The target is the preprotein translocase subunit SecB from a DPANN-group archaeon, possibly just one domain of it. The site is a largely hydrophobic helical face dotted with polar side chains, together with a neighboring proline-rich loop.

Target sequence: MNPKTNNKEVITMTIIGFNFKEIKVRKEEGVKGKINIKNNVIITDVKEQDLSLGDKSQSALKFVFEFSSKYDPDCGEITLVGDLLFMESSAKTKEILAGWKKSKNIPKDVMAGILNTVLTKCNIEALVLSQRVNLPPPIPLPSVKQDFKKEEKK

The starting design is an 80-residue, three-helix minibinder: SDEEKFKEMMVAFLREFGRELKKAMKEYGYSEEDFYKFLYANFVQRYDLLTEGEDVDEELFEEIEEEMEKIYDELIEEDQ

Backbone model:
């Protein structure tokens, strides 16, 4: 499998599909006082996805995710489970899948692309769902780094 | 460079998120102030996640923040 070109391989990871499989939202009665919101996202599985057509130089992986917004103390929860289809060269997809099977590792550049789509879809969906059940928007609390920015001069 | 690639990735993330957030804003009537707050919070969240909570590179963070401000202005102005 020797490339016959010295040019950089044109690799653009392409997300070709995104699906929610489960959308759960729950609100408890008597939501009062200060609510602490904890958001979490994980990739729970990486699977080879057979594309029924075409170019054997490309193949697809299915990344399965689970997103949650938990409203403490026990005021509610939003849970989003789904998957996205990631298309890349067959060599790269095999490498990614092998790393996942060995150590549950996803290369940083691939993970960045996956997280961009998952967080974009899930943060917005959770925002919409919170409004439908009259829960506060599940925006993350500022980190310690944001306290640093508050001290910035004007 | 690795910093330039990271910045480009972050800007692409913010632009994509901003477009999707704007669609939700129109459907559910979020204010421009709410739009800015959500965009900023997601910028900080994505930055913190991808840098794994390490010390802030103040210059890089500010450069990306400036790009986020441009994205915000562009998205707000598209409706005017």
């Amino acid at each position: 499998m020797n490339p016959k070109t010295n040019n950089k391989e044109v690799i653009t990871m392409t997300i070709i599909g995104f699906n929610f499989k489960e959308i759960k939202v729950r609100k408890e009665e008597g939501v009062k006082g200060k609510i602490n919101i904890k958001n979490n996202v994980i990739i729970t599985d990486v699977k080879e996805q057979d594309l029924s057509l075409g170019d054997k130089s490309q193949s697809a992986l299915k990344f399965v995710f689970e997103f949650s917004s938990k409203y403490d103390p026990d005021c509610g929860e939003i849970t989003l489970v789904g998957d996205l289809l990631f298309m890349e060269s067959s060599a790269k997809t095999k490498e990614i899948l092998a790393g996942w099977k060995k150590s549950k590792n996803i290369p940083k550049d691939v993970m960045a692309g996956i997280l961009n789509t998952v967080l974009t879809k899930c943060n917005i969906e959770a925002l919409v769902l919170s409004q439908r059940v009259n829960l506060p928007p599940p925006i993350p609390l500022p980190s310690v780094k944001q306290d640093f920015k508050k001290e910035e001069k004007k | 460079s690795d910093e330039e690639k990271f910045k480009e990735m972050m800007v692409a993330f913010l632009r994509e998120f901003g477009r999707e957030l704007k669609k939700a804003m129109k459907e559910y009537g979020y204010s421009e102030e709410d739009f800015y707050k959500f965009l900023y919070a997601n910028f900080v969240q994505r930055y913190d996640l991808l840098t794994e909570g390490e010390d802030v590179d103040e210059e890089l963070f500010e450069e990306i923040e400036e790009e986020m401000e441009k994205i915000y202005d562009e998205l707000i102005e598209e409706d005017q």

All structures and binding effects here are computed, so experiments might show something different.

## Mutant 1: A24V+F38Y+A41G+N42S

In the starting binder, F38 rests on target L127, P137 and I139, and N42 hydrogen-bonds to target N123. A24 and A41 only graze target I124 and I139, respectively. Together, the four changes are predicted to improve binding, and this becomes the working design.

Y38 keeps the old ring's contacts, adds target N123, P138 and P140, and hydrogen-bonds to the N123 backbone. V24 reaches target L127 and V128, while G41 and S42 make little contact. The tyrosine hydroxyl and fuller packing plausibly outweigh the lost N42 bond, though no change is tested alone.

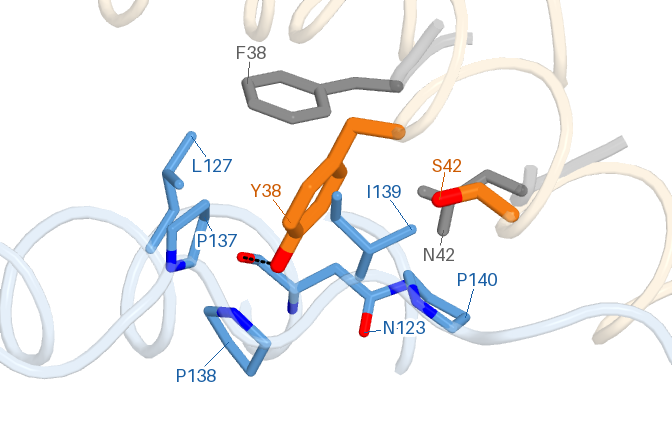
F38Y and N42S by target N123, L127 and P137 to P140, with old side chains gray, new ones orange and target residues blue. The close-ups each come from a single predicted structure, whose polar contacts are dashed; a bond that most other predictions lack is treated as absent in the text.

## Mutant 2: S42V+D48W

Binder S42 lightly brushes target N123 and P140, as D48 does target S143. Predicted affinity is much lower with this pair. V42 sits against target N123, and W48 finds no steady partner. Putting a nonpolar group against an amide, or leaving a large ring unpaired, could be the cost.

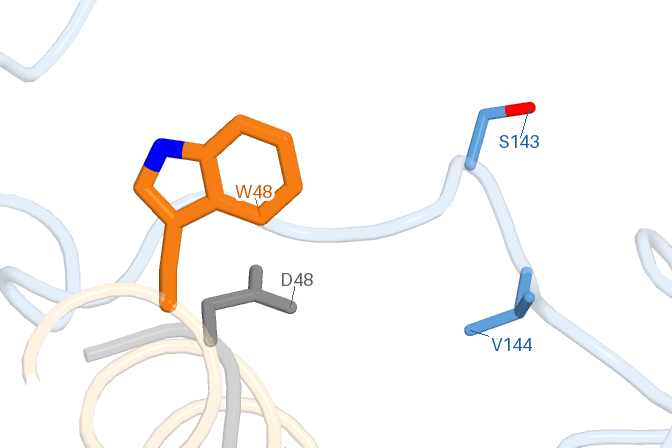
D48W with target S143 and V144.

## Mutant 3: M9L+Y38M+G41L+L50V

Binder M9 and L50 both touch target A112, Y38 bridges the target's helix and loop, and G41 grazes target P140. The combination is computed to be strongly unfavorable.

The pose shifts. L9 adds target D109 and L41 reaches target I139, P140 and F148, but M38 keeps only target L127 and I139. Losing the ring and its hydrogen bond may cost more than the new contacts repay.

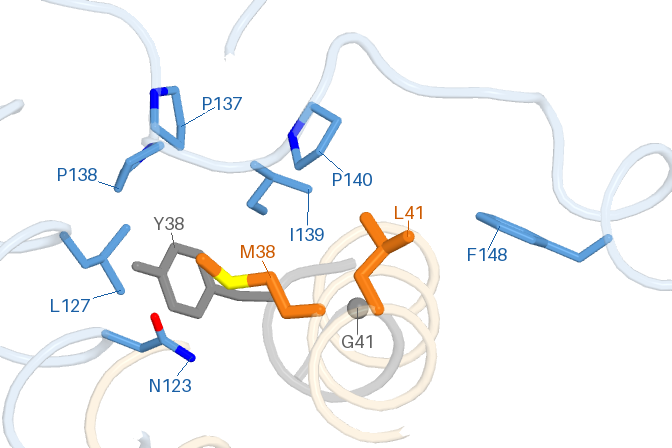
Y38M and G41L among target N123, L127, P137 to P140 and F148.

## Mutant 4: E20W

Binder E20 lies against target I124. Tryptophan here is predicted to impair binding, even though it touches target T120 and K121 as well as I124. The contacts don't explain this, although removing a negative charge near that lysine might matter.

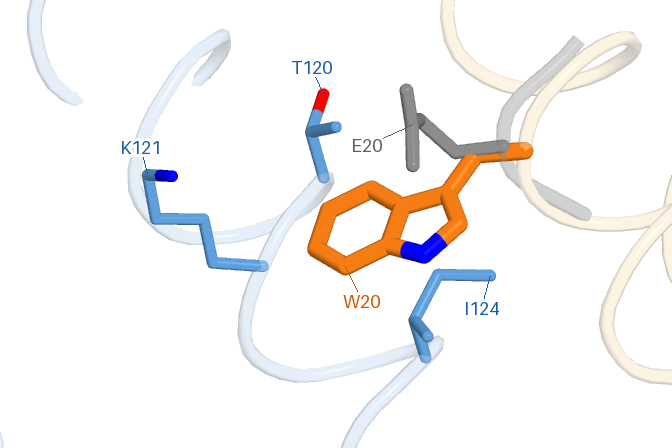
E20W beside target T120, K121 and I124.

## Mutant 5: Y38W+D48F

Binder Y38 holds the backbone of target N123, while D48 hardly reaches target S143. This pair is predicted to be deleterious. In a shifted pose, W38 touches the same six residues as tyrosine but lacks the hydrogen bond, and F48 meets target V144. That suggests aromatic bulk cannot stand in for the hydroxyl, though F48 may share the blame.

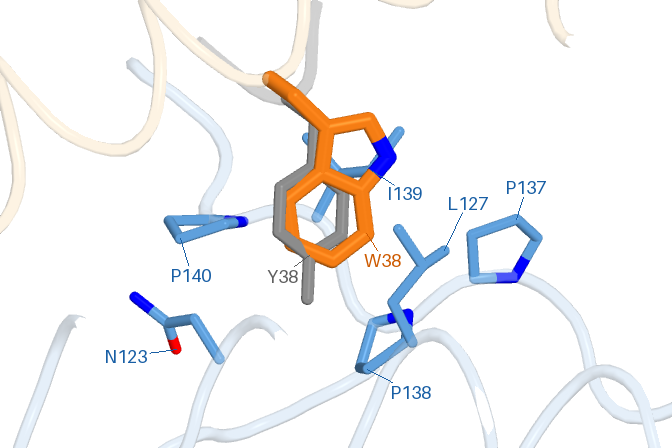
Y38W with target N123, L127 and P137 to P140.

## Mutant 6: Y38M+D48N+L50V+E58D

Besides the bridging Y38 and peripheral D48, this changes binder L50, on target A112, and E58, on target F148. Predicted affinity is far lower.

M38 loses the backbone bond along with target L127, P137 and P138. N48 and D58 have no steady partners, and binder Q45 loses its bond to target N123. Weaker anchoring around N123 is a likely cause, but both methionine mutants also carry L50V.

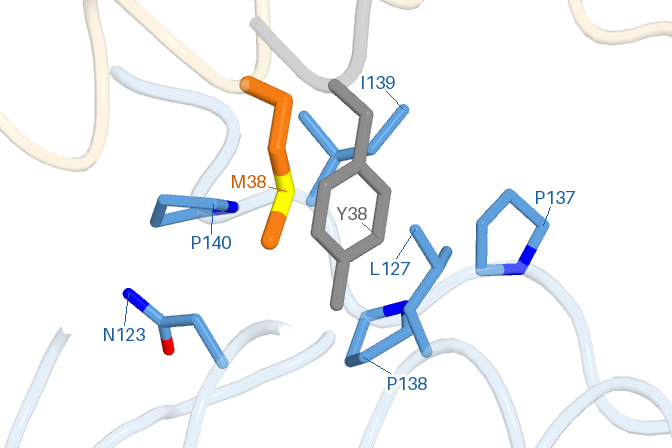
Y38M near target N123, L127 and P137 to P140.

## Mutant 7: K37E+R46V

Binder K37 leans on target I139, and R46 hydrogen-bonds to target N116 and the A112 backbone. The pair is predicted to be neutral and is not kept. E37 still touches target I139, V46 meets target L119, and binder S42 gains a bond to target N123. These gains may offset the lost arginine bonds.

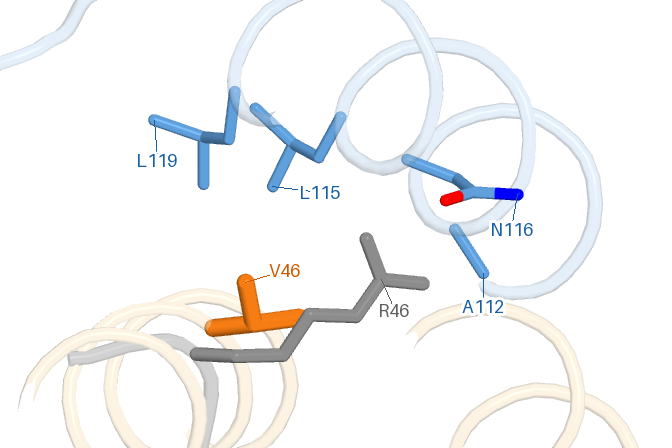
R46V with target A112, L115, N116 and L119.

## Mutant 8: F17P+M25V+R46E+E65H

Binder F17 covers target T120, N123 and I124, M25 touches target L127, and R46 bonds to target A112 and N116. E65 has no steady contact. The set is predicted to impair binding severely.

P17 retains only target T120, the other three new residues scarcely touch the target, and the shifted pose loses Y38's backbone bond. Proline probably distorts the binder's first helix, though its effect cannot be separated from the rest.

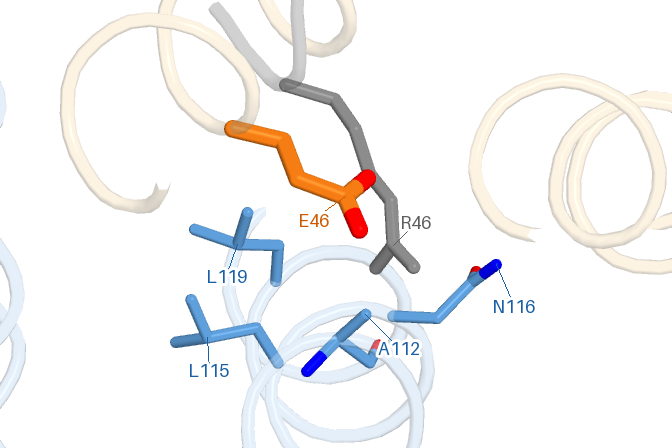
R46E beside target A112, L115, N116 and L119.

## Mutant 9: F61I

F61, in the binder's third helix, makes no lasting target contact. Isoleucine is computed to be unfavorable, despite gaining a contact with target F148. The interface offers no explanation; perhaps phenylalanine better supports the binder's own fold.

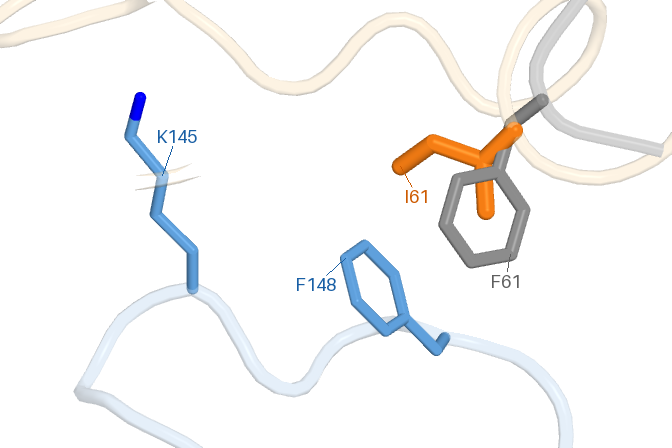
F61I near target K145 and F148.

## Mutant 10: G18A+I76V

Neither G18 nor I76 of the binder touches the target steadily. Predicted affinity is higher, and both changes join the working design.

The new residues also stay off the interface, while binder R46 gains a hydrogen bond to target T120 and loses packing against target N116. Alanine favors helices more than glycine does, so a steadier first helix is a reasonable guess, but V76 may contribute too.

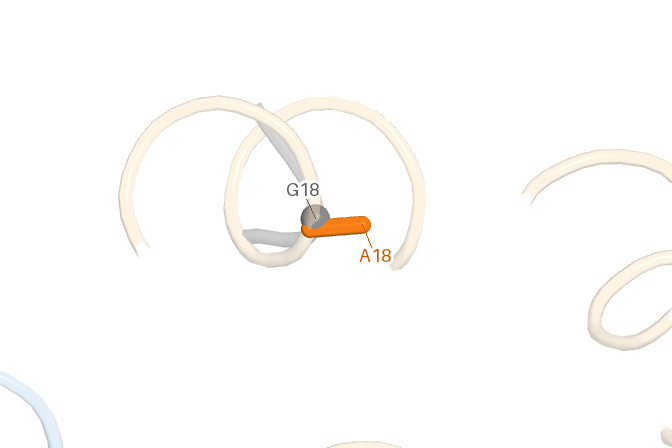
G18A, with no target residue close enough to draw.

## Mutant 11: V24L+G41A+S42N+E52G

Binder V24 sits on target L127 and V128, G41 and S42 skim target P140, and E52 has no steady partner. These changes are predicted to be strongly deleterious.

L24 trades target L127 for I124. N42 regains its bond to target N123, but binder Y38 stops packing there, Y30 leaves target L127, and E54 loses its salt bridge to target K108. Larger side chains may disturb the fit around Y38, and glycine may loosen the binder's loop.

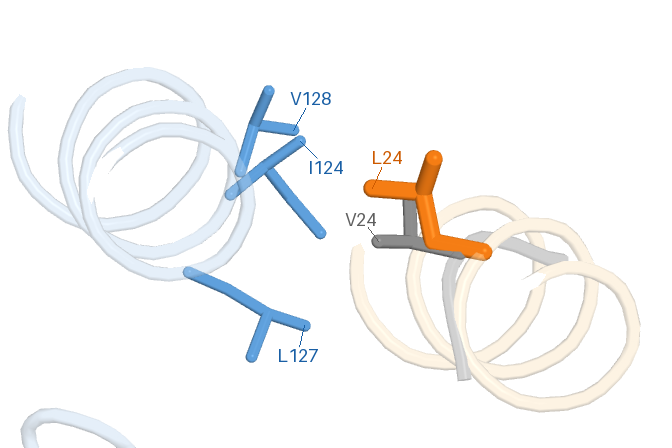
V24L with target I124, L127 and V128.

## Mutant 12: Y38L+R46L

Binder Y38 still spans the target's helix and loop, and R46 now touches target L119 and bonds to T120. With the two leucines, predicted affinity is much lower. L38 keeps only target L127 and I139, while L46 lies on target L115 and L119. Since a nonpolar residue at 46 was tolerated in mutant 7, the lost tyrosine is the likelier cause.

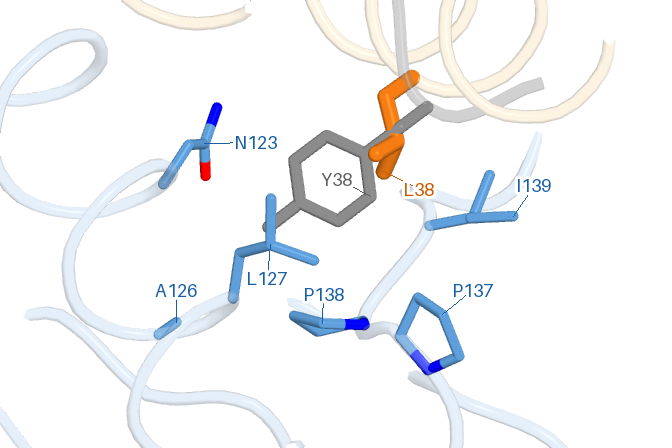
Y38L among target N123, A126, L127 and P137 to I139.

## Mutant 13: Q45I

Binder Q45 hydrogen-bonds to target N123 and contacts target L119 and P140. The change is predicted to impair binding. Only the P140 contact survives, probably because isoleucine is shorter and has no polar tip.

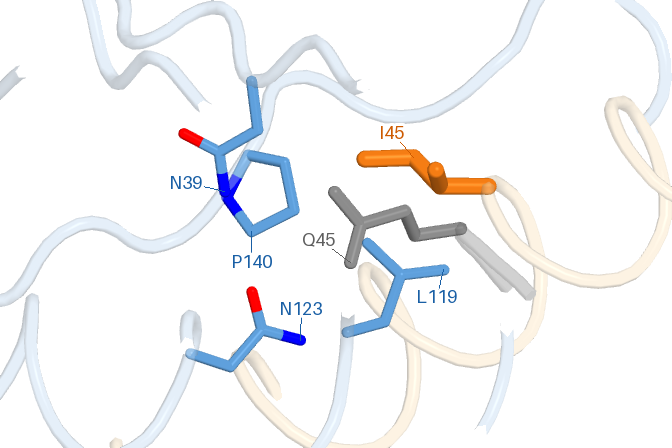
Q45I with target N39, L119, N123 and P140.

## Mutant 14: E59D

E59, in the binder's third helix, has no steady target partner. Predicted affinity is essentially unchanged, and the working design keeps glutamate. Aspartate likewise makes no lasting contact and has the same charge, which fits the result.

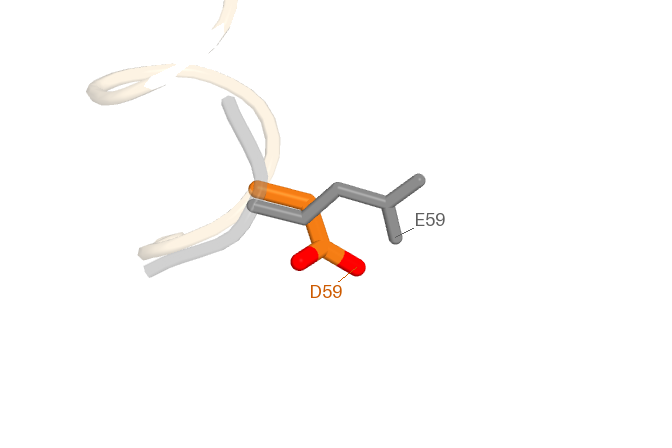
E59D, with no target residue near enough to show.

## Mutant 15: Q45R+E65R

Binder Q45 bonds to target N123, whereas E65 holds no steady contact. The pair is computed to be neutral and is not carried forward. R45 hydrogen-bonds to the backbone of target N39, and R65 lies near the like-charged target K150. Unlike isoleucine, arginine may replace one polar link with another, although the two changes could also be cancelling out.

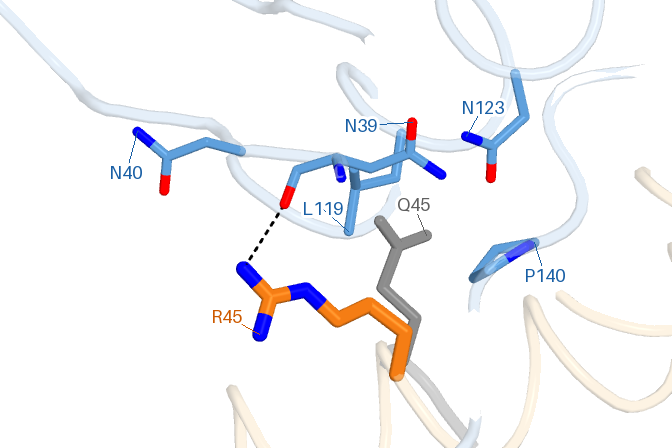
Q45R near target N39, N40, L119, N123 and P140.

## Mutant 16: Y28L

Y28, in the binder's first helix, rests against target V128 and Q131. Leucine is predicted to be beneficial and enters the working design.

L28 keeps both contacts, adds target L127, and hydrogen-bonds through its backbone to target Q131. The pose shifts, bringing binder F13 onto target T117 and K37 onto target L141, while V24 moves from target L127 to I124. The smaller side chain probably lets the helix settle more snugly.

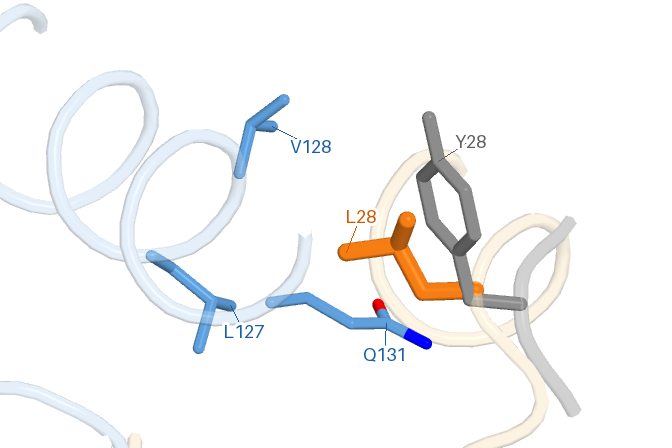
Y28L with target L127, V128 and Q131, the old binder overlaid on the new pose.

## The final design

Mutant 16 is the best overall. It carries G18A+A24V+Y28L+F38Y+A41G+N42S+I76V, its interface is modelled with confidence, and its predicted affinity is far higher than the starting design's.

Final sequence: SDEEKFKEMMVAFLREFARELKKVMKELGYSEEDFYKYLYGSFVQRYDLLTEGEDVDEELFEEIEEEMEKIYDELVEEDQ

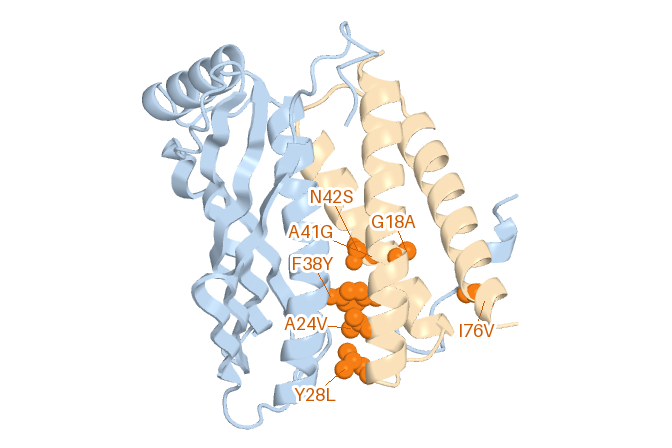
The final complex, with the target pale blue, the binder pale orange and side chains that differ from the start as orange spheres.

The predictions favor tyrosine at binder position 38, packed between target L127 and the proline-rich loop and bonded to the target's N123 backbone. Every mutant replacing it has lower predicted affinity, though each carries other changes too. Nearby positions 41 and 42 appear best kept small.

Along the binder's first helix, the models favor a hydrophobic face: F13 and F17 over target G113 to I124, then moderately sized V24, M25 and L28 around target I124 to Q131. Helix-friendly A18 may support that face. Binder position 45 seems to need a long hydrogen-bonding side chain, while 46 looks more tolerant. Binder L49 and L50 cover target L115, and E54 and E65 form salt bridges with target K108 and K153.

The predictions argue against proline in the first helix and against adding bulky aromatics at binder positions 20 or 48. They also caution against changing a residue such as binder F61 merely because it lacks a target contact.